Q: The target is tubulin-specific chaperone A from Mesangiospermae: MATLRNLKIKTSTCKRIVKELRSYEKEVEKEAAKTANMKENGADPYDLKQQENVLAESRMMVPDCHKRLETALADLKATLVL

The starting antibody Fv is: VH: EVQLVQSGAEVKKPGASVKVSCKASGYTFTDHHMHWVRQAPGQGLEWIGYIAAGKGMTTYRRKFQGRVTMTADTSTSTVYMELSSLRSEDTAVYYCARDGLGTYTREFAYWGQGTLVTVSS VL: DVQVTQSPSSLSASVGDRVTITCRSSQSLEAHFGRKKLSWYLHKPGKAPQLLIYEAIIRESGVPDRFSGSGSGTDFTLTISSLQPEDFATYYCQQSRKYPLTFGQGTKVEIK

Modelled complex:
């Protein structure tokens, strides 16, 4: 009973992090499309540079989320080996 | 432990520049943005911009564009914010704040102690 | 720019009272998959702001459980379930959905 409850909690944690990862991936798609549109339309160089910084920021959130998922999966696996 | 330690109070005349430092410790300096936020007397909090400490990329609130410059020195783990052409309405406490609990998450869990900049004739 | 507006601008309350502060955004703060890019801070004179709530509902480590956040879309609420003497301060909401990052004008909470 306690072990099954722990497995449910750790599984739920992994599922939340997967949703976060998908959220960040969608954000990257949106910011990349916005950046491409600004380049095509000859946006102000300052505005384009700031948008490029936003896109770079969004892209870095994906690896961070992958590391969090790896940690959560390792914890779940440790619980299963018991 | 994450710590952000800012330089001391400054008194400046209108038209001058000020450069405030923020020395970071307790985390990987190059993995995070450093933001600057100010509060004028009797006013709320105002976001100024950020610098990506590792790559030097900056984003400034448009009202400060042309007057603010942020730099980072990775060898000392220190960020600087320079504000030029000072006016009396620039009198405020200036805070550095590290982004997020994770990388680049845009909320501020860690703040410097604040630096009072007074602009008076 | 995304504007966020707090209500009320100030309030007075007694120790033990339930206090509610609202934050309204000019644009949705929803990210994909139900994430909400809104944070709450406590700020006392002479001290740095303190993060209380992030992602609209998640309490920062070390923050007492009398503080809670709720809301979605454009409407968000900070609740203090039982006001304590150390809770008199100015409270700020902050949106992190889009740059420039913006704060509400603040809500000053005074203890009677």

A: Every structure and outcome here is a computed prediction, with no laboratory measurement behind it.

Q: Numbering each chain sequentially, with H: for heavy, L: for light and no prefix for the target, what does H:H33P do?

A: This CDR-H1 histidine lies against E57 and hydrogen-bonds to it. Proline is predicted to leave stability about the same, so the starting design remains the incumbent. It makes no steady contact and the pose shifts, breaking the L:R97 salt bridge to E27. New links from H:Y50 to E57 and from H:R62 to D44 and Y46 may compensate.

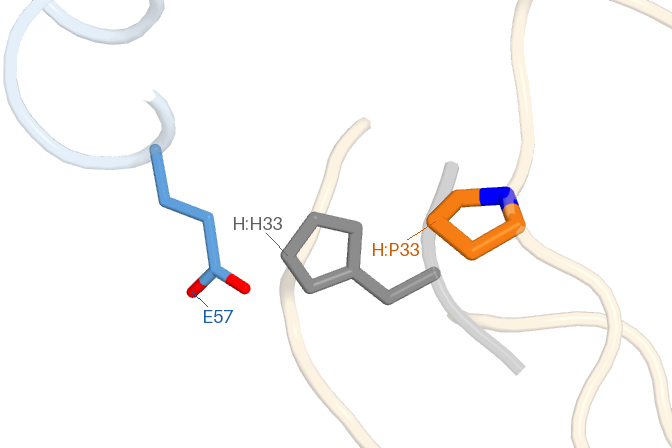
H:H33P beside E57, with the old side chain gray, the new one orange and the target blue. In every panel, a dashed line is a polar contact in that particular model; the text goes by what most predictions agree on, which may be fewer bonds.

Q: What about L:H32S + L:F33I?

A: In CDR-L1, L:H32 touches S23 and K26, with a backbone hydrogen bond to S23, while L:F33 rests on K19, R22 and S23. Predicted stability hardly moves, and the incumbent stays. Serine loses K26 but keeps the backbone bond, and isoleucine covers the same residues as phenylalanine, suggesting that a ring is optional there.

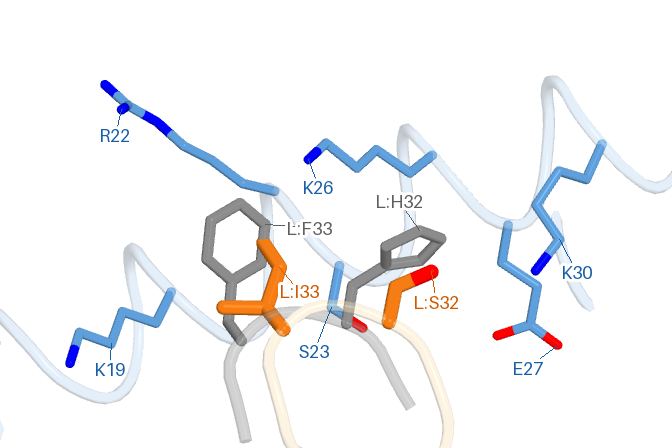
L:H32S + L:F33I with K19, R22, S23 and K26.

Q: And H:T103G + L:F33D?

A: H:T103 in CDR-H3 hydrogen-bonds to D64, and L:F33 covers K19, R22 and S23. The pair is predicted to destabilize the complex severely, leaving no reliable pose. Losing the threonine's contact or putting a charge in place of a nonpolar group could each be responsible.

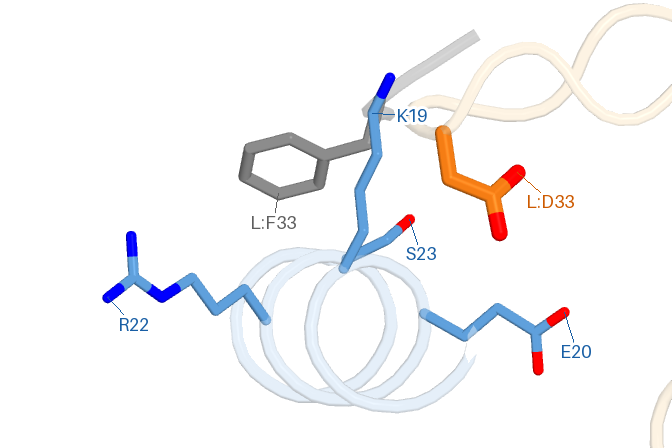
L:F33D with K19, E20, R22 and S23.

Q: How does L:I57D fare?

A: This CDR-L2 isoleucine has no steady target contact. Aspartate is predicted to stabilize the complex, and the mutant becomes the incumbent. The new residue has no steady partner in this model either, so contacts do not explain the gain.

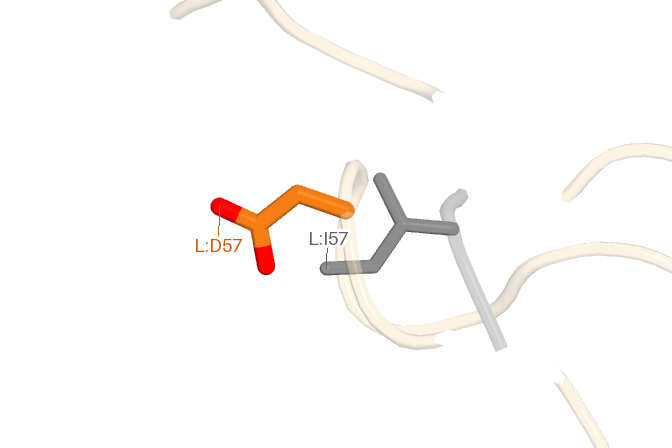
L:I57D, with no target residue close enough to draw.

Q: What happens with H:T59P + L:Y99Q?

A: H:T59 in CDR-H2 touches Q50, while L:Y99 in CDR-L3 sits against V54 and E57 and hydrogen-bonds to the latter. Strong destabilization is predicted, with no dependable placement of the antibody. Proline may distort the backbone, or glutamine may fail to replace the ring's packing.

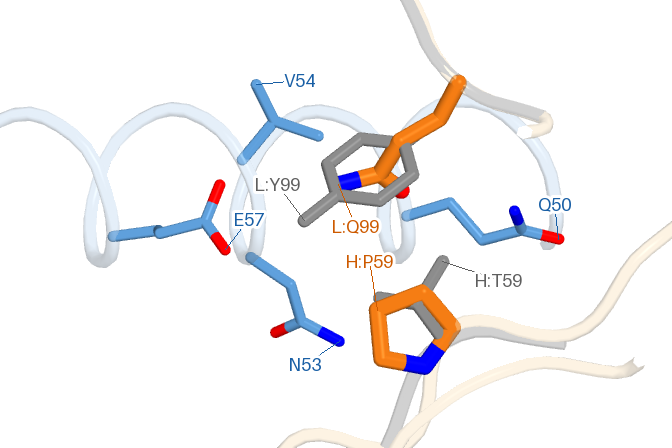
H:T59P + L:Y99Q laid onto the incumbent's pose, with Q50, N53, V54 and E57.

Q: What does L:R35G do?

A: This CDR-L1 arginine contacts E20 and Y24 and hydrogen-bonds to S23 and Y24. Glycine is predicted to destabilize the complex. It keeps none of those contacts, probably because reaching this helix takes a side chain.

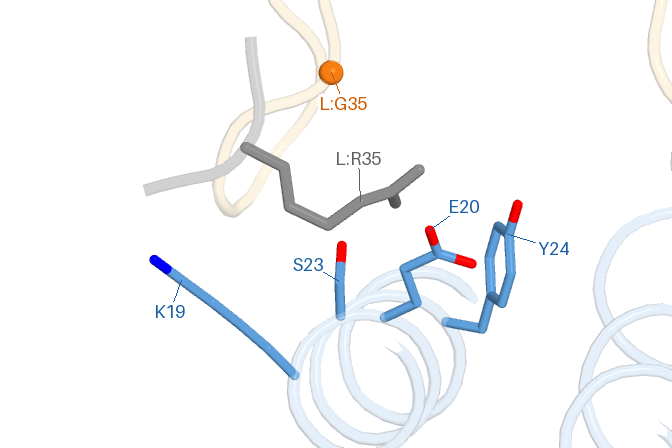
L:R35G with K19, E20, S23 and Y24.

Q: How about H:M57S + H:Y104I?

A: H:M57 in CDR-H2 meets N53, and H:Y104 in CDR-H3 lies across E57, M60 and M61. The prediction is essentially neutral, so neither mutation is kept. Serine only grazes N53, and H:H33 loses its hydrogen bond to E57. Isoleucine retains the tyrosine's partners, so nonpolar bulk may suffice beside the methionines.

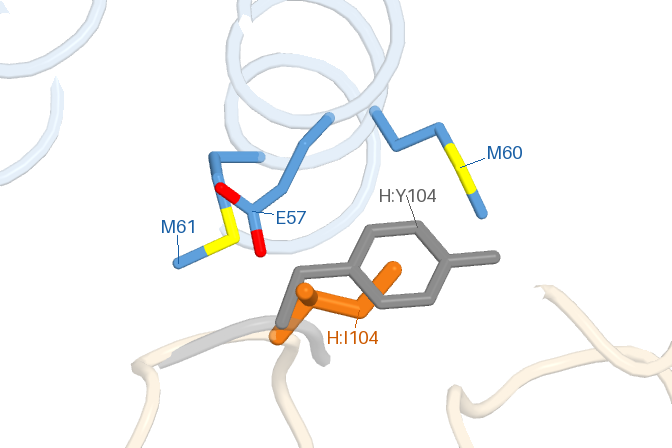
H:Y104I with E57, M60 and M61.

Q: And L:H32F?

A: The histidine touches S23 and K26. Phenylalanine is predicted to stabilize the complex and joins L:I57D in the incumbent. It preserves those contacts and the backbone bond to S23 while reaching E27 and K30, and L:F33 now touches K26 too. The larger ring plausibly covers more of the carbon stems of these charged side chains than histidine or serine can.

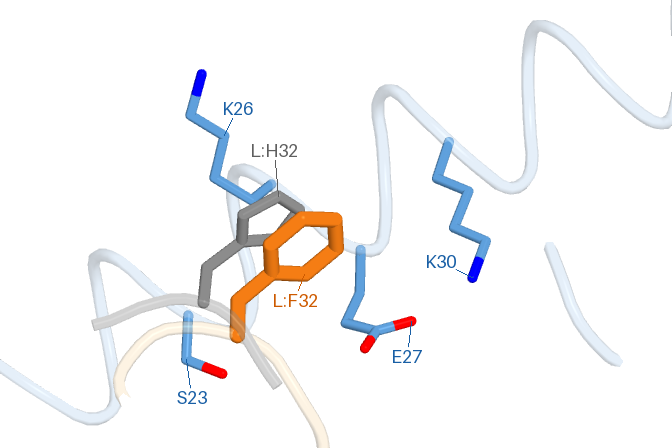
L:H32F with S23, K26, E27 and K30.

Q: What comes of H:L101D + H:T105N?

A: Both sit in CDR-H3, where H:L101 just brushes R68 and H:T105 skims Y24 and M61. Together the mutations are predicted to destabilize the complex greatly, and no trustworthy pose emerges. Such light contacts hardly explain this; the more polar replacements might disturb the loop's shape.

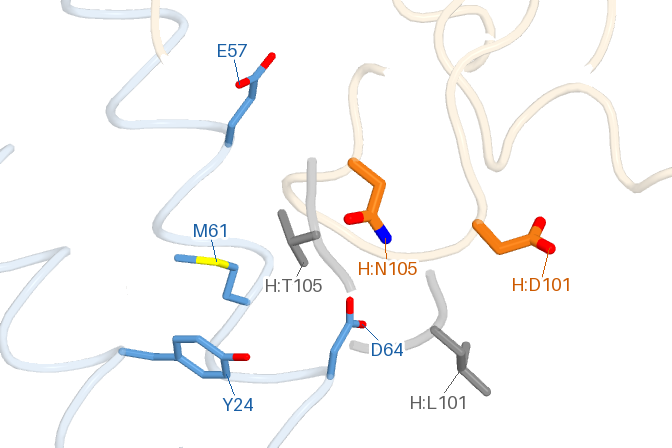
H:L101D + H:T105N with Y24, E57, M61 and D64.

Q: What about H:G102E + H:R106Y?

A: In the same loop, H:G102 lightly touches D64 and R68, and H:R106 forms a salt bridge with E57. This mutant is predicted to destabilize the complex sharply, and its pose is uncertain. Tyrosine cannot keep the salt bridge, and glutamate would bring bulk and negative charge near D64, so either could be at fault.

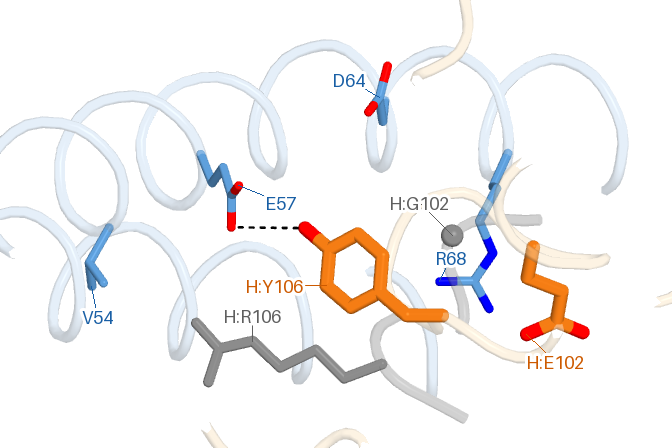
H:G102E + H:R106Y with V54, E57, D64 and R68.

Q: How does L:R35H compare with the incumbent?

A: The arginine lies along E20, S23 and Y24, hydrogen-bonding to S23 and Y24. Histidine is predicted to destabilize the complex heavily, with no credible pose to inspect. Since glycine still allowed a pose, the rigid polar ring may fit badly, beyond any loss of hydrogen bonds.

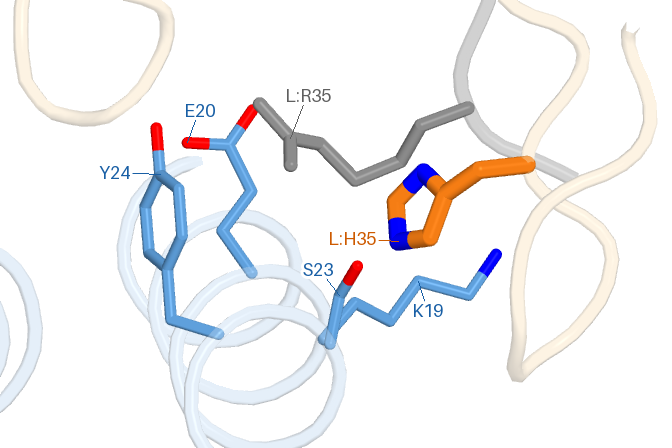
L:R35H with K19, E20, S23 and Y24.

Q: And H:G102N + L:Y99F?

A: The glycine sits at the edge of D64 and R68, and the tyrosine engages V54 and E57. A large destabilization is predicted, leaving the pose unresolved. Phenylalanine lacks the hydroxyl for bonding to E57, while asparagine may crowd CDR-H3; this pair cannot separate the two effects.

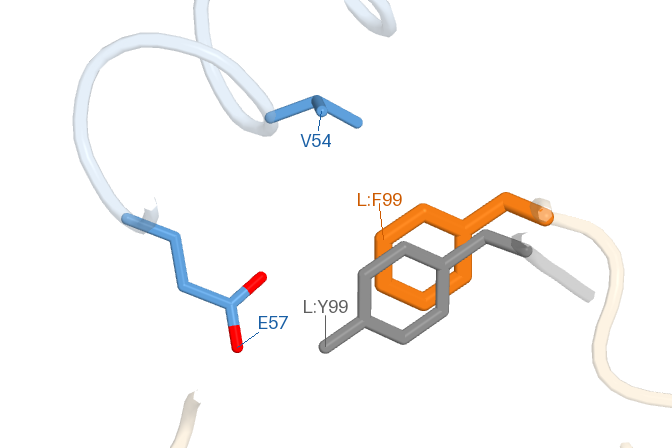
L:Y99F with V54 and E57.

Q: What does L:Y99N do alone?

A: The tyrosine supplies packing against V54 and E57 plus its hydrogen bond. This single mutation is predicted to destabilize the complex severely, and no reliable pose remains. Asparagine is probably too short to do either job.

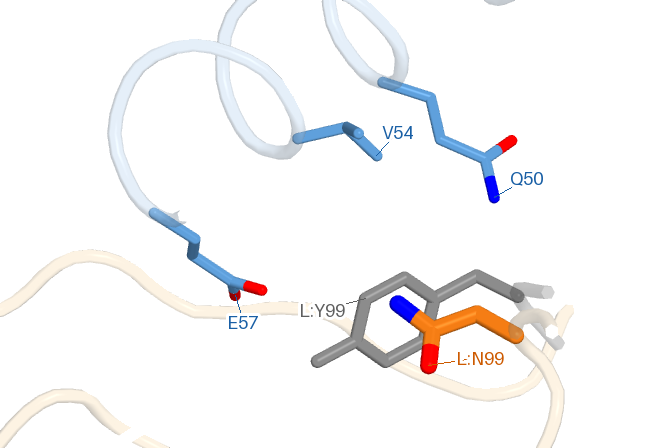
L:Y99N with Q50, V54 and E57.

Q: What about H:T105V + L:Y99N?

A: H:T105 has only glancing contact with Y24 and M61, while L:Y99 leans on V54 and E57. Again the prediction is strong destabilization without a settled pose. Losing the tyrosine could account for it, and valine offers no evident rescue.

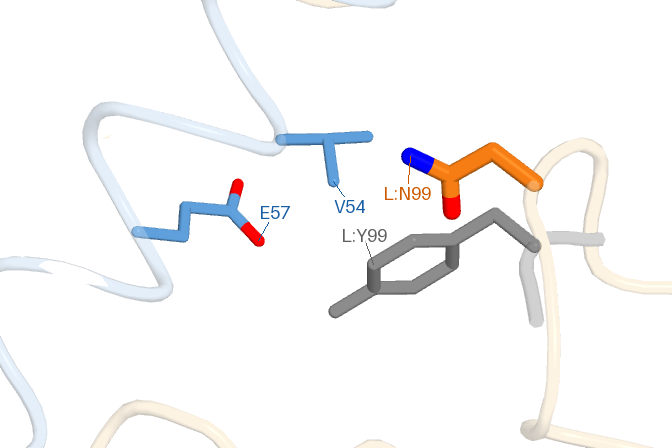
L:Y99N with V54 and E57.

Q: How does H:H33F + L:R35I fare?

A: H:H33 hydrogen-bonds to E57, and L:R35 touches E20 and bonds to S23 and Y24. The pair is predicted to stabilize the complex greatly and is carried forward. H:F33 rests on E57 and M60, and L:I35 on K19 and E20. Elsewhere, H:M57 gains A56 and H:R62 a backbone bond to Y46, though L:E55 approaches the like-charged E20. Well-fitting nonpolar groups may outweigh the lost hydrogen bonds, but neither mutation can be credited alone.

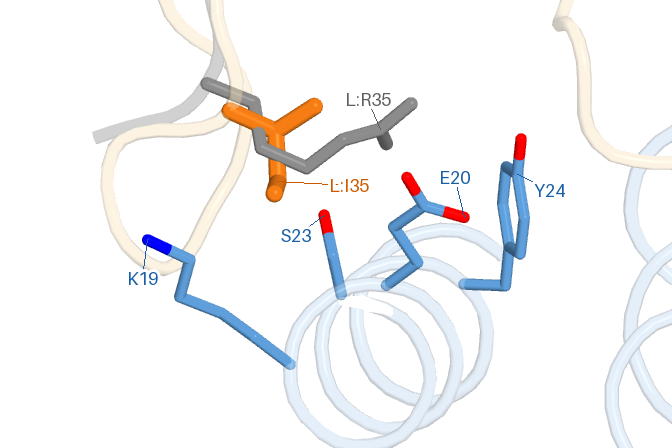
L:R35I with K19, E20, S23 and Y24.

Q: Which design is best overall?

A: The one carrying H:H33F + L:H32F + L:R35I + L:I57D, predicted to form a far more stable complex than the start: VH: EVQLVQSGAEVKKPGASVKVSCKASGYTFTDHFMHWVRQAPGQGLEWIGYIAAGKGMTTYRRKFQGRVTMTADTSTSTVYMELSSLRSEDTAVYYCARDGLGTYTREFAYWGQGTLVTVSS VL: DVQVTQSPSSLSASVGDRVTITCRSSQSLEAFFGIKKLSWYLHKPGKAPQLLIYEADIRESGVPDRFSGSGSGTDFTLTISSLQPEDFATYYCQQSRKYPLTFGQGTKVEIK

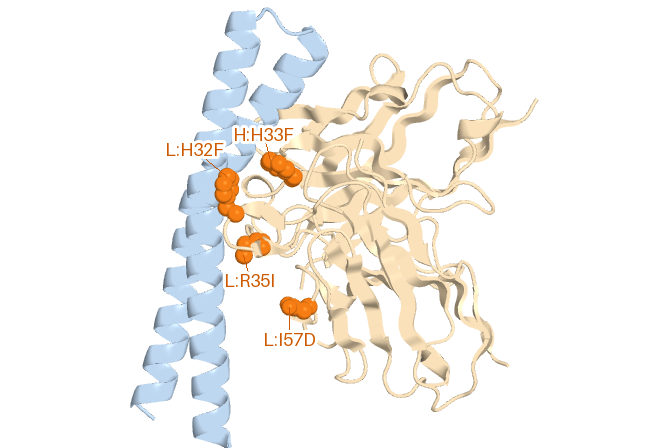
The whole final complex, with the target pale blue, the binder pale orange and side chains that differ from the start as orange spheres.

Q: What does this target want from a binder?

A: The predictions favor nonpolar side chains laid along its charged helices: L:F32 over S23 to K30, a hydrophobic residue like L:F33 beside it, and, as a pair, H:F33 by M60 and L:I35 by K19 and E20. Around E57 they favor keeping L:Y99 and probably the positive H:R106.

Complementary charges complete the confidently modelled interface. H:R62 pairs with D44 and D47, L:R97 with E27, and L:E55 and L:D57 with R16, which may explain that aspartate's earlier benefit. Hydrogen bonds link H:T58 and H:T59 to N53, and H:T103 to D64.

The predictions disfavor L:R35G, L:R35H and L:Y99N individually. On the weaker evidence of paired mutations, they also argue against L:F33D and H:T59P, and for leaving CDR-H3 largely intact.